# Substitutions in a minibinder against cAMP receptor protein

The target was the cAMP receptor protein of a Rhodospirillales bacterium: MSQALKKERGMAGKVVYDRLVLFPGDEVFAEGDRGNWAYLVQAGQVAIVKRTPAGEEVVLGVLGPGRLFGEMALIDDQPRMATARALTSCQLILIDRYTFNSKLQKSDPLVRELLQNLTNNLRAITSRTLPALAGGQDEMVKP

The starting binder had this sequence: QENREFLSAILESLREEFERIMRVVARAAKKGKVGKKEAEEAERFSRKFEQYAEILEEIMEEDA

Here is the predicted structure of the unmutated complex.
């Protein structure tokens, strides 16, 4: 369930901190979706996975408390690069697109451009190395 | 500045993902499972990523 913006928490700003509760196996978002939120893991573990052209699922990372994810789609306005799936029960803090972009707009334009370049570069390297990622998948996750 | 912490969290997320991917690519290359073309492309993208990240870090440090 995606329940964004039921509540506004900021006093003067549009920073919205909602929680999303997930059970193991729930998808936060799927590769290819249009993204409207970034997420901060408050509890639990979330796997970031990508499917190779051959149909293999590759784990790009497992994120625990304190980690931000889902921001790439908000930075460069491109579809989700990967699927995010709960491995455990999770609590996530949602940061909607409006709140995220409002904070980013306070940055120097050069900073915003560099973030877009970093994001685009990361998408490119992930895409170009997918076969190697599938073939080299021993242990991608460290607790 | 509050915005610096926001930007730092984003950069940390991107850098961590980058590092994870590069470790997997390196292990695959060590096992001979990465072609020469793929290895060269990965290295080129890695240099660009580090270059952009270094510039961004310097900008954020000067705002401290």
């Amino acid at each position: 369930m995606s329940q964004a913006l039921k509540k506004e928490r900021g006093m003067a700003g549009k920073v919205v901190y909602d929680r999303l509760v997930l059970f193991p196996g729930d998808e936060v978002f799927a590769e290819g979706d249009r993204g409207n939120w970034a997420y901060l893991v408050q509890a639990g573990q979330v796997a970031i996975v990508k499917r190779t052209p051959a149909g293999e699922e590759v784990v790009l990372g497992v994120l625990g408390p304190g980690r931000l994810f889902g921001e790439m789609a908000l930075i460069d306005d491109q579809p989700r690069m990967a699927t995010a799936r709960a491995l455990t029960s999770c609590q996530l803090i949602l940061i909607d697109r409006y709140t995220f972009n409002s904070k980013l707009q306070k940055s120097d334009p050069l900073v915003r451009e560099l973030l877009q370049n970093l994001t685009n570069n990361l998408r490119a390297i992930t895409s170009r190395t997918l076969p190697a990622l599938a073939g080299g998948q021993d242990e991608m996750v460290k607790p | 500045q509050e915005n610096r912490e926001f930007l730092s969290a984003i950069l940390e997320s991107l850098r961590e993902e980058f590092e994870r991917i590069m470790r997997v690519v390196a292990r695959a290359a060590k096992k001979g499972k990465v072609g020469k073309k793929e290895a060269e492309e990965a290295e080129r993208f890695s240099r660009k990523f580090e270059q952009y990240a270094e510039i961004l870090e310097e900008i954020m440090e000067e705002d401290a």

All structures and binding outcomes here were computational predictions, and none was measured.

## The binder's loop and the faces of its helices

The first trial made Lys33His in the binder's loop, where the lysine only grazed target Gly135. The predicted effect on binding was inconsequential. His33 found no steady partner, suggesting that little had been at stake in this exchange. The starting design remained the parent sequence, the best design so far and the basis for the next trial.

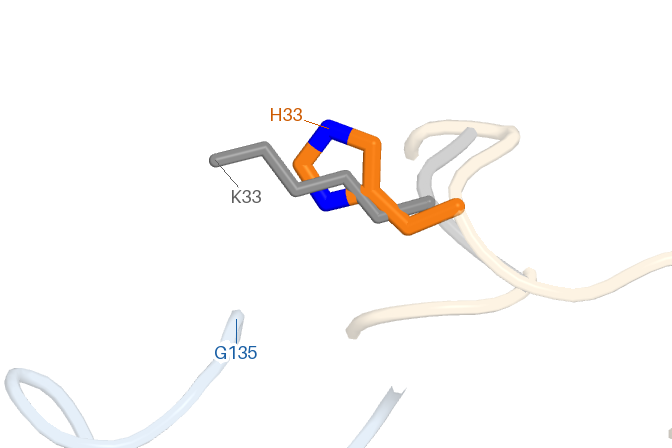
Lys33His near target Gly135, with the old side chain in gray, the new one in orange and the target in blue. Only one of the repeated predictions is pictured each time, with dashes for its possible hydrogen bonds; the text counts only contacts that most of the models share.

Phe6Asn/Ala42Leu/Ile55Leu altered both binder helices. Phe6 had rested against target Phe100, Lys103 and Leu104, Ala42 had brushed target Ile125 and Thr129, and Ile55 had met target Leu114. The combination badly hurt predicted binding and was discarded. The binder adopted a different pose, with Asn6 and Leu55 lacking steady contacts and Leu42 just reaching target Val111. Losing the aromatic ring was a plausible cause, but no substitution was isolated.

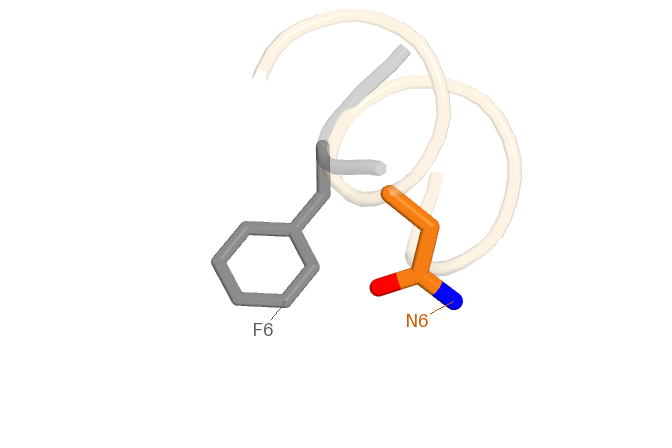
Phe6Asn, with the old binder laid onto the new pose and no target residue near enough to draw.

Next came Phe6Met/Ile10Val/Phe45Tyr. Binder Phe6 and Ile10 shared target Phe100, while Phe45 lay across target Asn121, Ala124 and Ile125. The variant's computed affinity was lower than that of the parent sequence. Yet Met6 kept the same neighbors, Val10 touched target Leu68 and Phe100, and Tyr45 added hydrogen bonds with target Asn121 and Arg128. The contacts did not explain the decline, a reminder that extra hydrogen bonds need not make a better design.

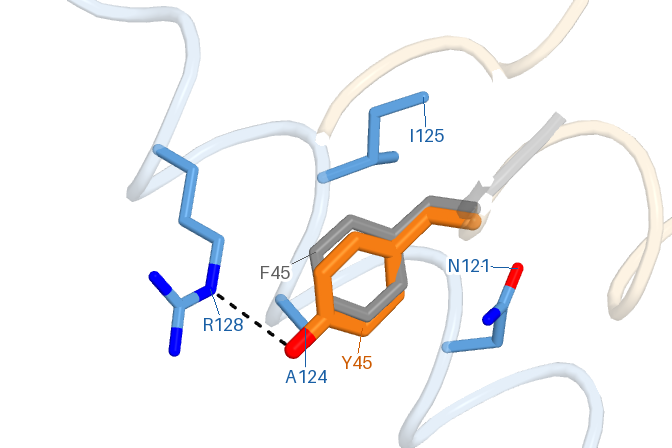
Phe45Tyr beside target Asn121, Ala124, Ile125 and Arg128.

Asn3Ser/Ser13Leu/Glu16Arg changed polar residues on the binder's first helix. Asn3 had hydrogen-bonded to target Ser107, Ser13 had done so to target Glu71 and the Leu68 backbone, and Glu16 had formed a salt bridge with target Arg67. The prediction was unfavorable, and the parent sequence stood. Ser3 merely skimmed target Lys106, Leu13 kept its neighbors without the hydrogen bonds, and Arg16 put a positive charge beside target Arg67. Lost polar bonds and charge repulsion could each have contributed.

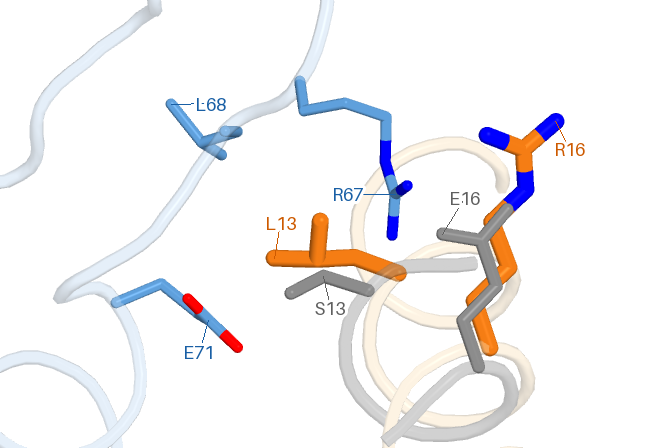
Ser13Leu and Glu16Arg with target Arg67, Leu68 and Glu71.

## Along the target's helical surface

Leu56His replaced a leucine on the binder's second helix that nestled among target Val111, Leu114 and Leu115. Introducing it sharply lowered predicted binding. His56 retained only Val111 from that patch, and binder Asn3 lost its hydrogen bond to target Ser107. A flat, polar ring probably fitted poorly among these aliphatic side chains.

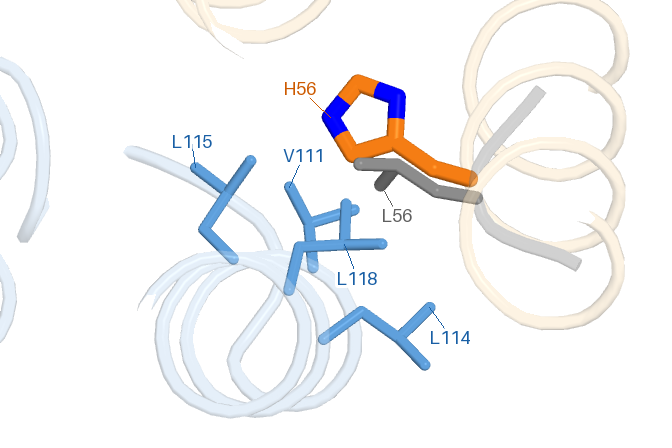
Leu56His among target Val111, Leu114, Leu115 and Leu118.

Ile21Val shortened a first-helix residue that leaned on target Thr126. The computed verdict was that it made little difference, so it was not retained. Val21 made only glancing contact with target Leu60, Leu122, Ile125 and Thr126. The extra carbon of isoleucine apparently contributed little.

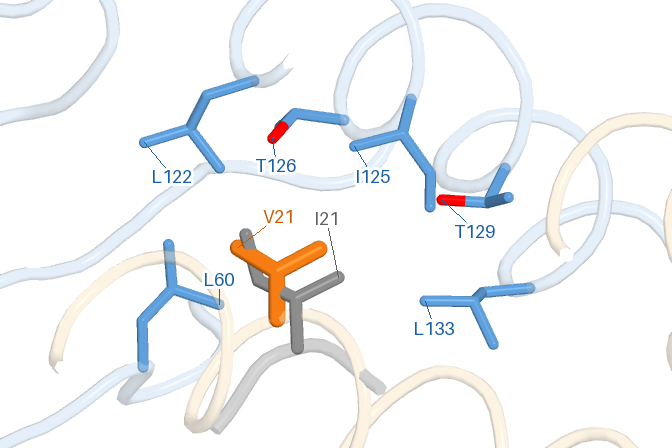
Ile21Val with target Leu60, Leu122, Ile125, Thr126, Thr129 and Leu133.

Leu56Gln returned to the binder leucine facing target Val111, Leu114 and Leu115. It severely hurt modelled binding. Gln56 still reached Val111 and Leu115, but binder Asn3 again lost its hydrogen bond, and a new salt bridge from binder Glu2 to target Lys103 did not compensate. Histidine and glutamine together suggested that this patch penalized polar groups, which give up water on burial and need hydrogen-bond partners in return.

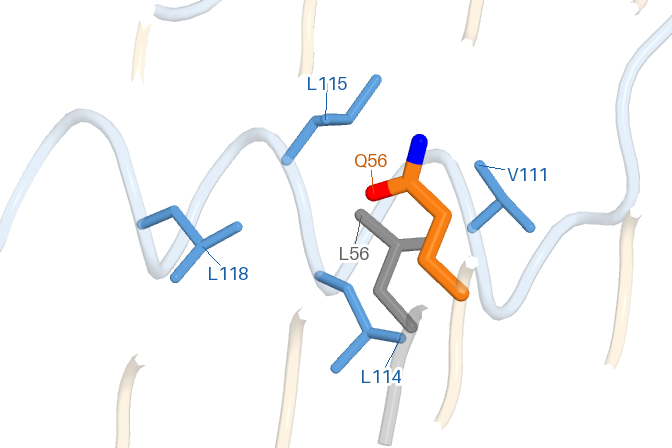
Leu56Gln among target Val111, Leu114, Leu115 and Leu118.

Val24Tyr/Val25Asn/Phe49Ser replaced three hydrophobic binder residues. Val24 had touched target Leu133 and Met140, Val25 target Thr129, and Phe49 target Leu118. Predicted affinity fell below that of the parent sequence. Tyr24 lay against target Val58, Leu130 and Leu133, Asn25 stayed on target Thr129, and Ser49 traded its contact for a hydrogen bond to target Asn121. Removing the ring from Leu118 may have been costly, although either valine substitution could also have been responsible.

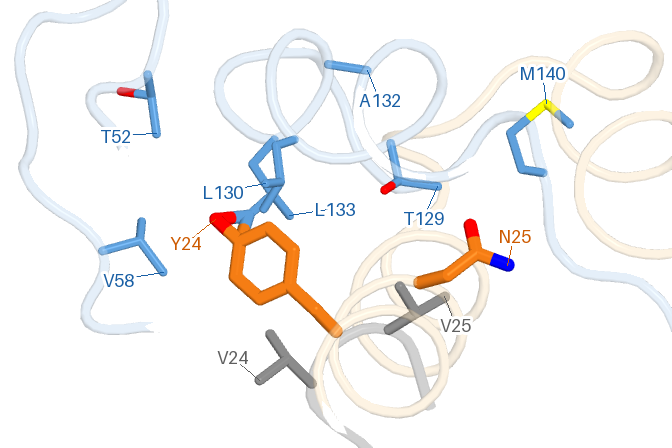
Val24Tyr and Val25Asn with nearby target residues, including Val58, Thr129, Leu130, Leu133 and Met140.

## The binder's N-terminal turns and the middle of the interface

Phe6Tyr added a hydroxyl to the binder ring seated against target Phe100, Lys103 and Leu104. The computational call was unfavorable. Tyr6 hydrogen-bonded to the backbone of target Phe100 but lost touch with Leu104. Accommodating the hydroxyl likely shifted the ring out of a better hydrophobic fit, and the parent sequence kept phenylalanine.

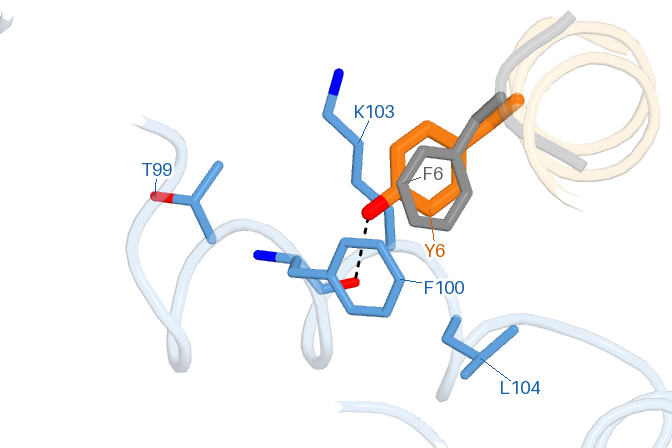
Phe6Tyr beside target Thr99, Phe100, Lys103 and Leu104.

Asn3Leu replaced the binder residue that hydrogen-bonded to target Ser107. Introducing it raised predicted binding, and the variant became the parent sequence. Leu3 settled against target Lys106 and Ser107, while binder Glu17 gained contact with target Leu60 and binder Phe45 with target Arg128. Lysine has a long hydrocarbon stem, so nonpolar contact there may have been worth more than the asparagine's hydrogen bond.

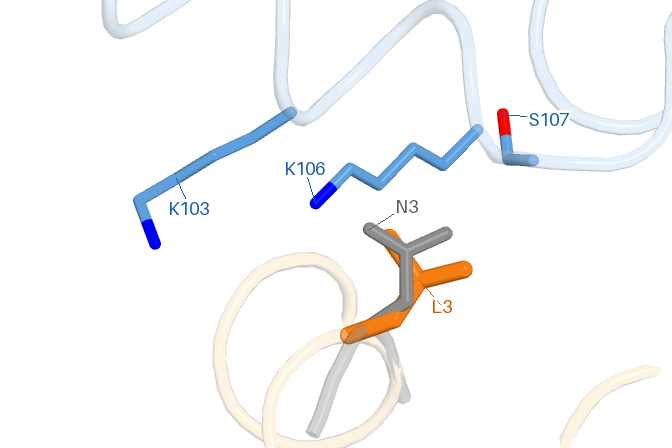
Asn3Leu with target Lys103, Lys106 and Ser107.

Leu3Gln/Glu17Leu/Tyr52Asp followed. Leu3 had rested on target Lys106 and Ser107, Glu17 on target Leu60, Met81 and Leu122, and Tyr52 on target Leu114, Asn117 and Leu118. The predicted verdict was beneficial, and all three substitutions entered the parent sequence. Gln3 hydrogen-bonded to target Ser107 and the Lys103 backbone, Leu17 sat against target Leu60 and Leu122, and Asp52 stayed beside target Leu114 and Leu118. Binder Lys31 also gained a salt bridge to target Asp138. Removing a charge from the hydrophobic surroundings of position 17 was an attractive explanation, but this trial could not apportion the credit.

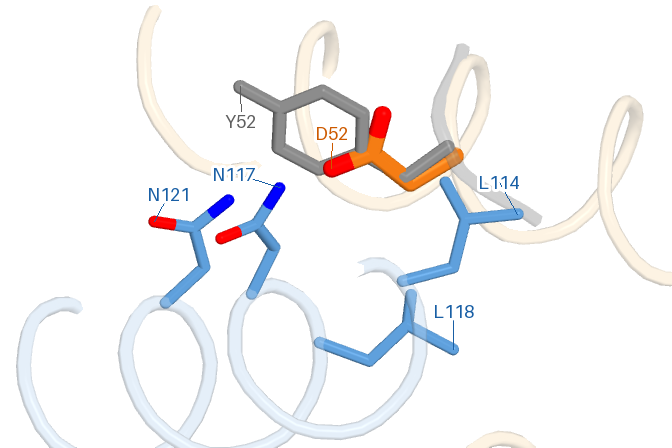
Tyr52Asp beside target Leu114, Asn117, Leu118 and Asn121.

## The length of the first helix and the adjoining loop

Leu17Val trimmed the binder side chain touching target Leu60 and Leu122. It neither helped nor hurt predicted binding, so leucine stayed. Val17 kept only Leu122, which suggested that a smaller nonpolar residue was sufficient here.

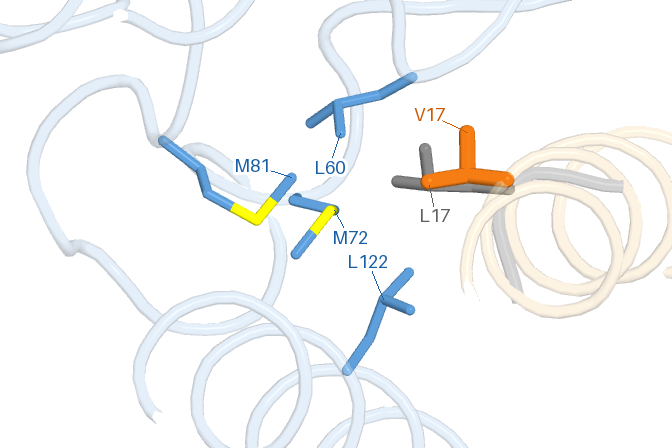
Leu17Val with target Leu60, Met72, Met81 and Leu122.

Lys31Ala replaced the binder lysine paired with target Asp138. Expected affinity was similar to that of the parent sequence, which was kept. Ala31 had no lasting contact with the target. The salt bridge was probably worth little, as is common where water competes for both charges.

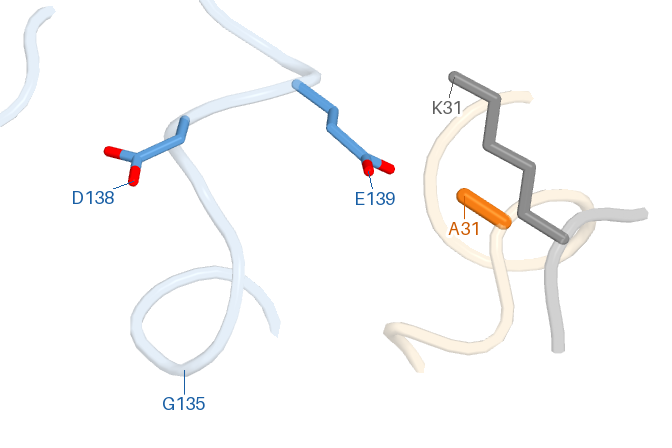
Lys31Ala near target Gly135, Asp138 and Glu139.

Arg20Ile changed a binder residue that by then lay against target Leu60. The prediction was neutral, and arginine remained. Ile20 touched the same leucine, so its hydrocarbon may simply have stood in for the stem of the arginine.

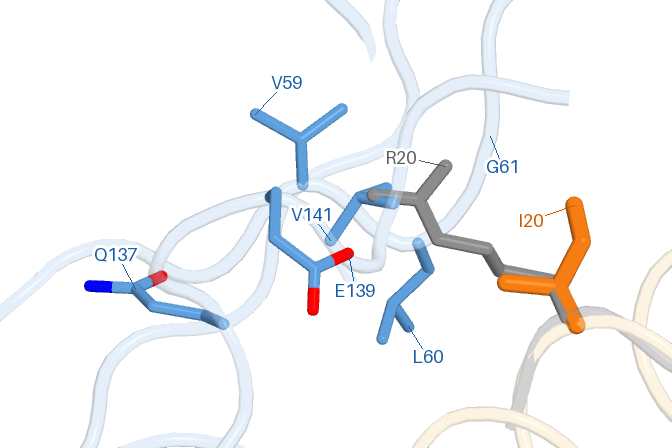
Arg20Ile with target Val59, Leu60, Gly61, Gln137, Glu139 and Val141.

Ile10Val was then tried alone, at a binder position contacting target Phe100 and Leu115. It left modelled binding intact and was not carried forward. Val10 held on to Phe100 and exchanged target Leu115 for Leu68, apparently an even trade. This hinted that the earlier decline with Phe6Met/Ile10Val/Phe45Tyr had come from the other substitutions, although the parent sequence had since changed.

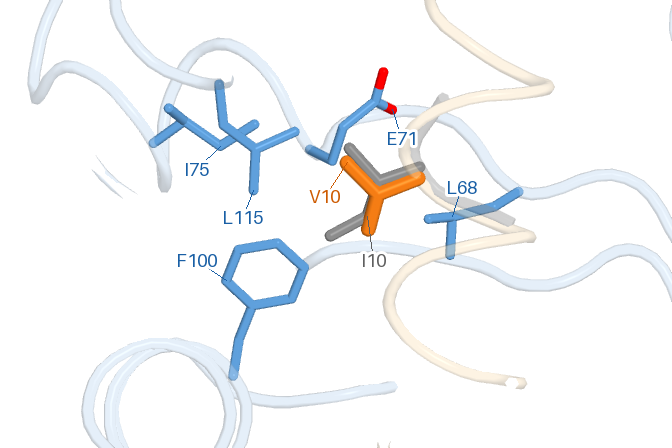
Ile10Val among target Leu68, Glu71, Ile75, Phe100 and Leu115.

Gln3Leu put leucine back in place of the binder glutamine bonded to target Ser107 and the Lys103 backbone. The computed effect was inconsequential, and glutamine stayed. Leu3 again lay on target Lys106 and Ser107, so nonpolar contact and glutamine's hydrogen bonds seemed about equally useful. By inference, the gain from Leu3Gln/Glu17Leu/Tyr52Asp owed more to position 17, position 52 or both.

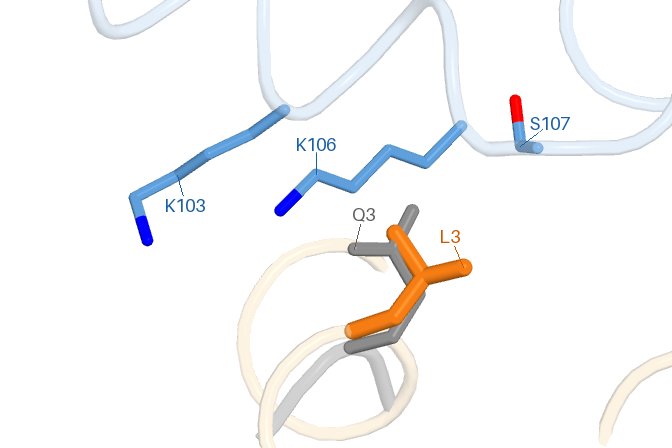
Gln3Leu with target Lys103, Lys106 and Ser107.

In Phe6Leu/Phe18Asn/Met22Leu, the binder gave up the ring beside target Phe100, Lys103 and Leu104, another on target Leu122, and a methionine on target Ile125. The combination hurt predicted binding and was dropped. Leu6 and Asn18 kept their predecessors' neighbors, Leu22 had no stable contact, and binder Gln3 lost its bond to the target Lys103 backbone. Reduced hydrophobic bulk was a likely cause, though the individual effects were unresolved.

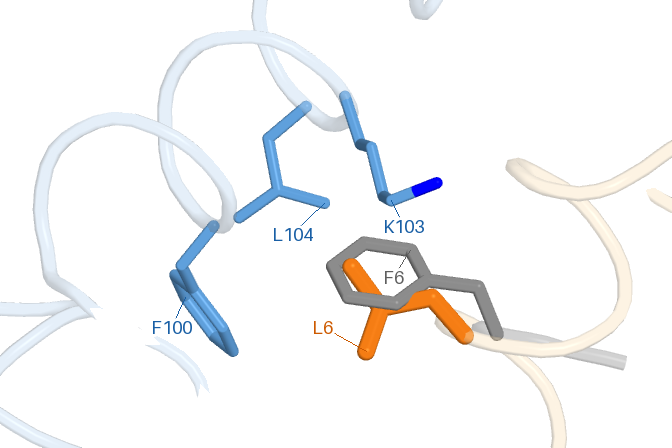
Phe6Leu against target Phe100, Lys103 and Leu104.

Lys33Arg altered the binder's loop, where lysine lightly brushed target Ala132 and Gly135. Predicted affinity was higher, and this variant became the parent sequence. Arg33 itself made no steady contact, so its own contacts did not explain the gain. Elsewhere, binder Arg20, Ile21 and Val24 gained contacts with target Met140, Ile125 and Glu139, respectively, while a few others, including binder Lys31's salt bridge, disappeared. Arginine may have subtly repositioned this end of the helix, whereas histidine had brought no benefit in the starting design.

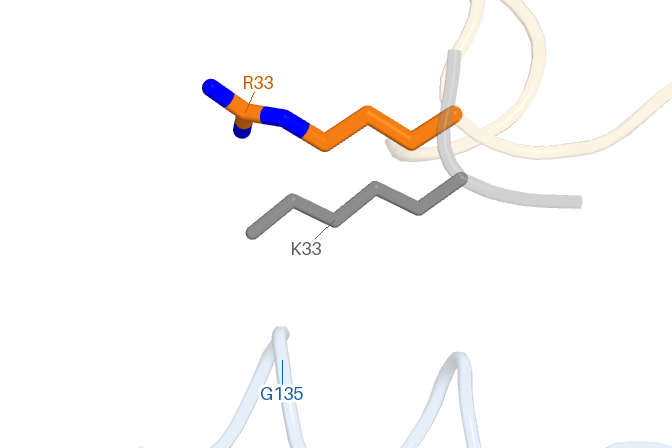
Lys33Arg near target Gly135.

## The interface as a whole

The best design carried Asn3Gln/Glu17Leu/Lys33Arg/Tyr52Asp. It was predicted to bind far better than the starting design, and its interface was modelled with confidence.

Its sequence was: QEQREFLSAILESLRELFERIMRVVARAAKKGRVGKKEAEEAERFSRKFEQDAEILEEIMEEDA

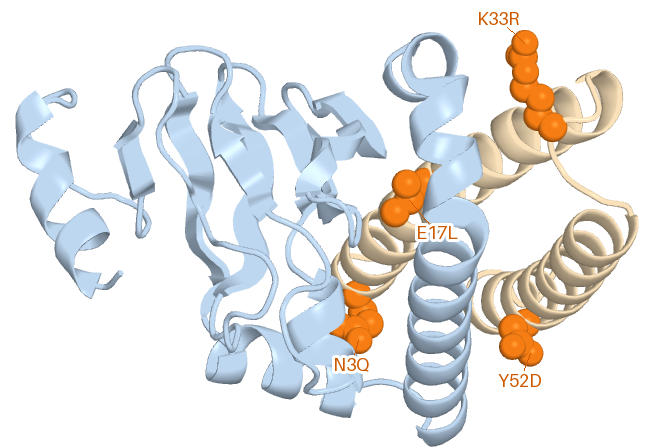
The final complex, with the target in pale blue, the binder in pale orange and the side chains that differ from the start as orange spheres.

The predictions favored a binder that laid hydrophobic side chains along the target's helices. The clearest evidence concerned binder Leu56, against target Val111 and Leu115, and binder Phe6, against target Phe100, Lys103 and Leu104. Both polar replacements at position 56 were very costly. Every variant that changed Phe6 fared worse, although only tyrosine was tested alone. Binder Phe18, Phe45 and Phe49 covered the target's surface from Leu118 to Arg128, but the case for keeping them rested on combined substitutions.

At binder position 17, facing target Leu60 and Leu122, the predictions accepted leucine or valine. At position 3, beside target Ser107, they favored leucine over asparagine, with glutamine doing as well as leucine. They also preferred arginine to lysine at position 33, for unclear reasons, while Asp52 was retained without ever being tested alone. Binder positions 10 and 21 tolerated valine, position 20 isoleucine and position 31 alanine.

Among polar contacts, the predictions tentatively favored keeping binder Ser13 bonded to target Glu71 and the Leu68 backbone, and an acidic residue at binder position 16 opposite target Arg67. They argued for caution about a positive charge beside that arginine, and more firmly against putting polar groups into the patch around target Val111 or trading the fit of binder Phe6 for an extra hydrogen bond.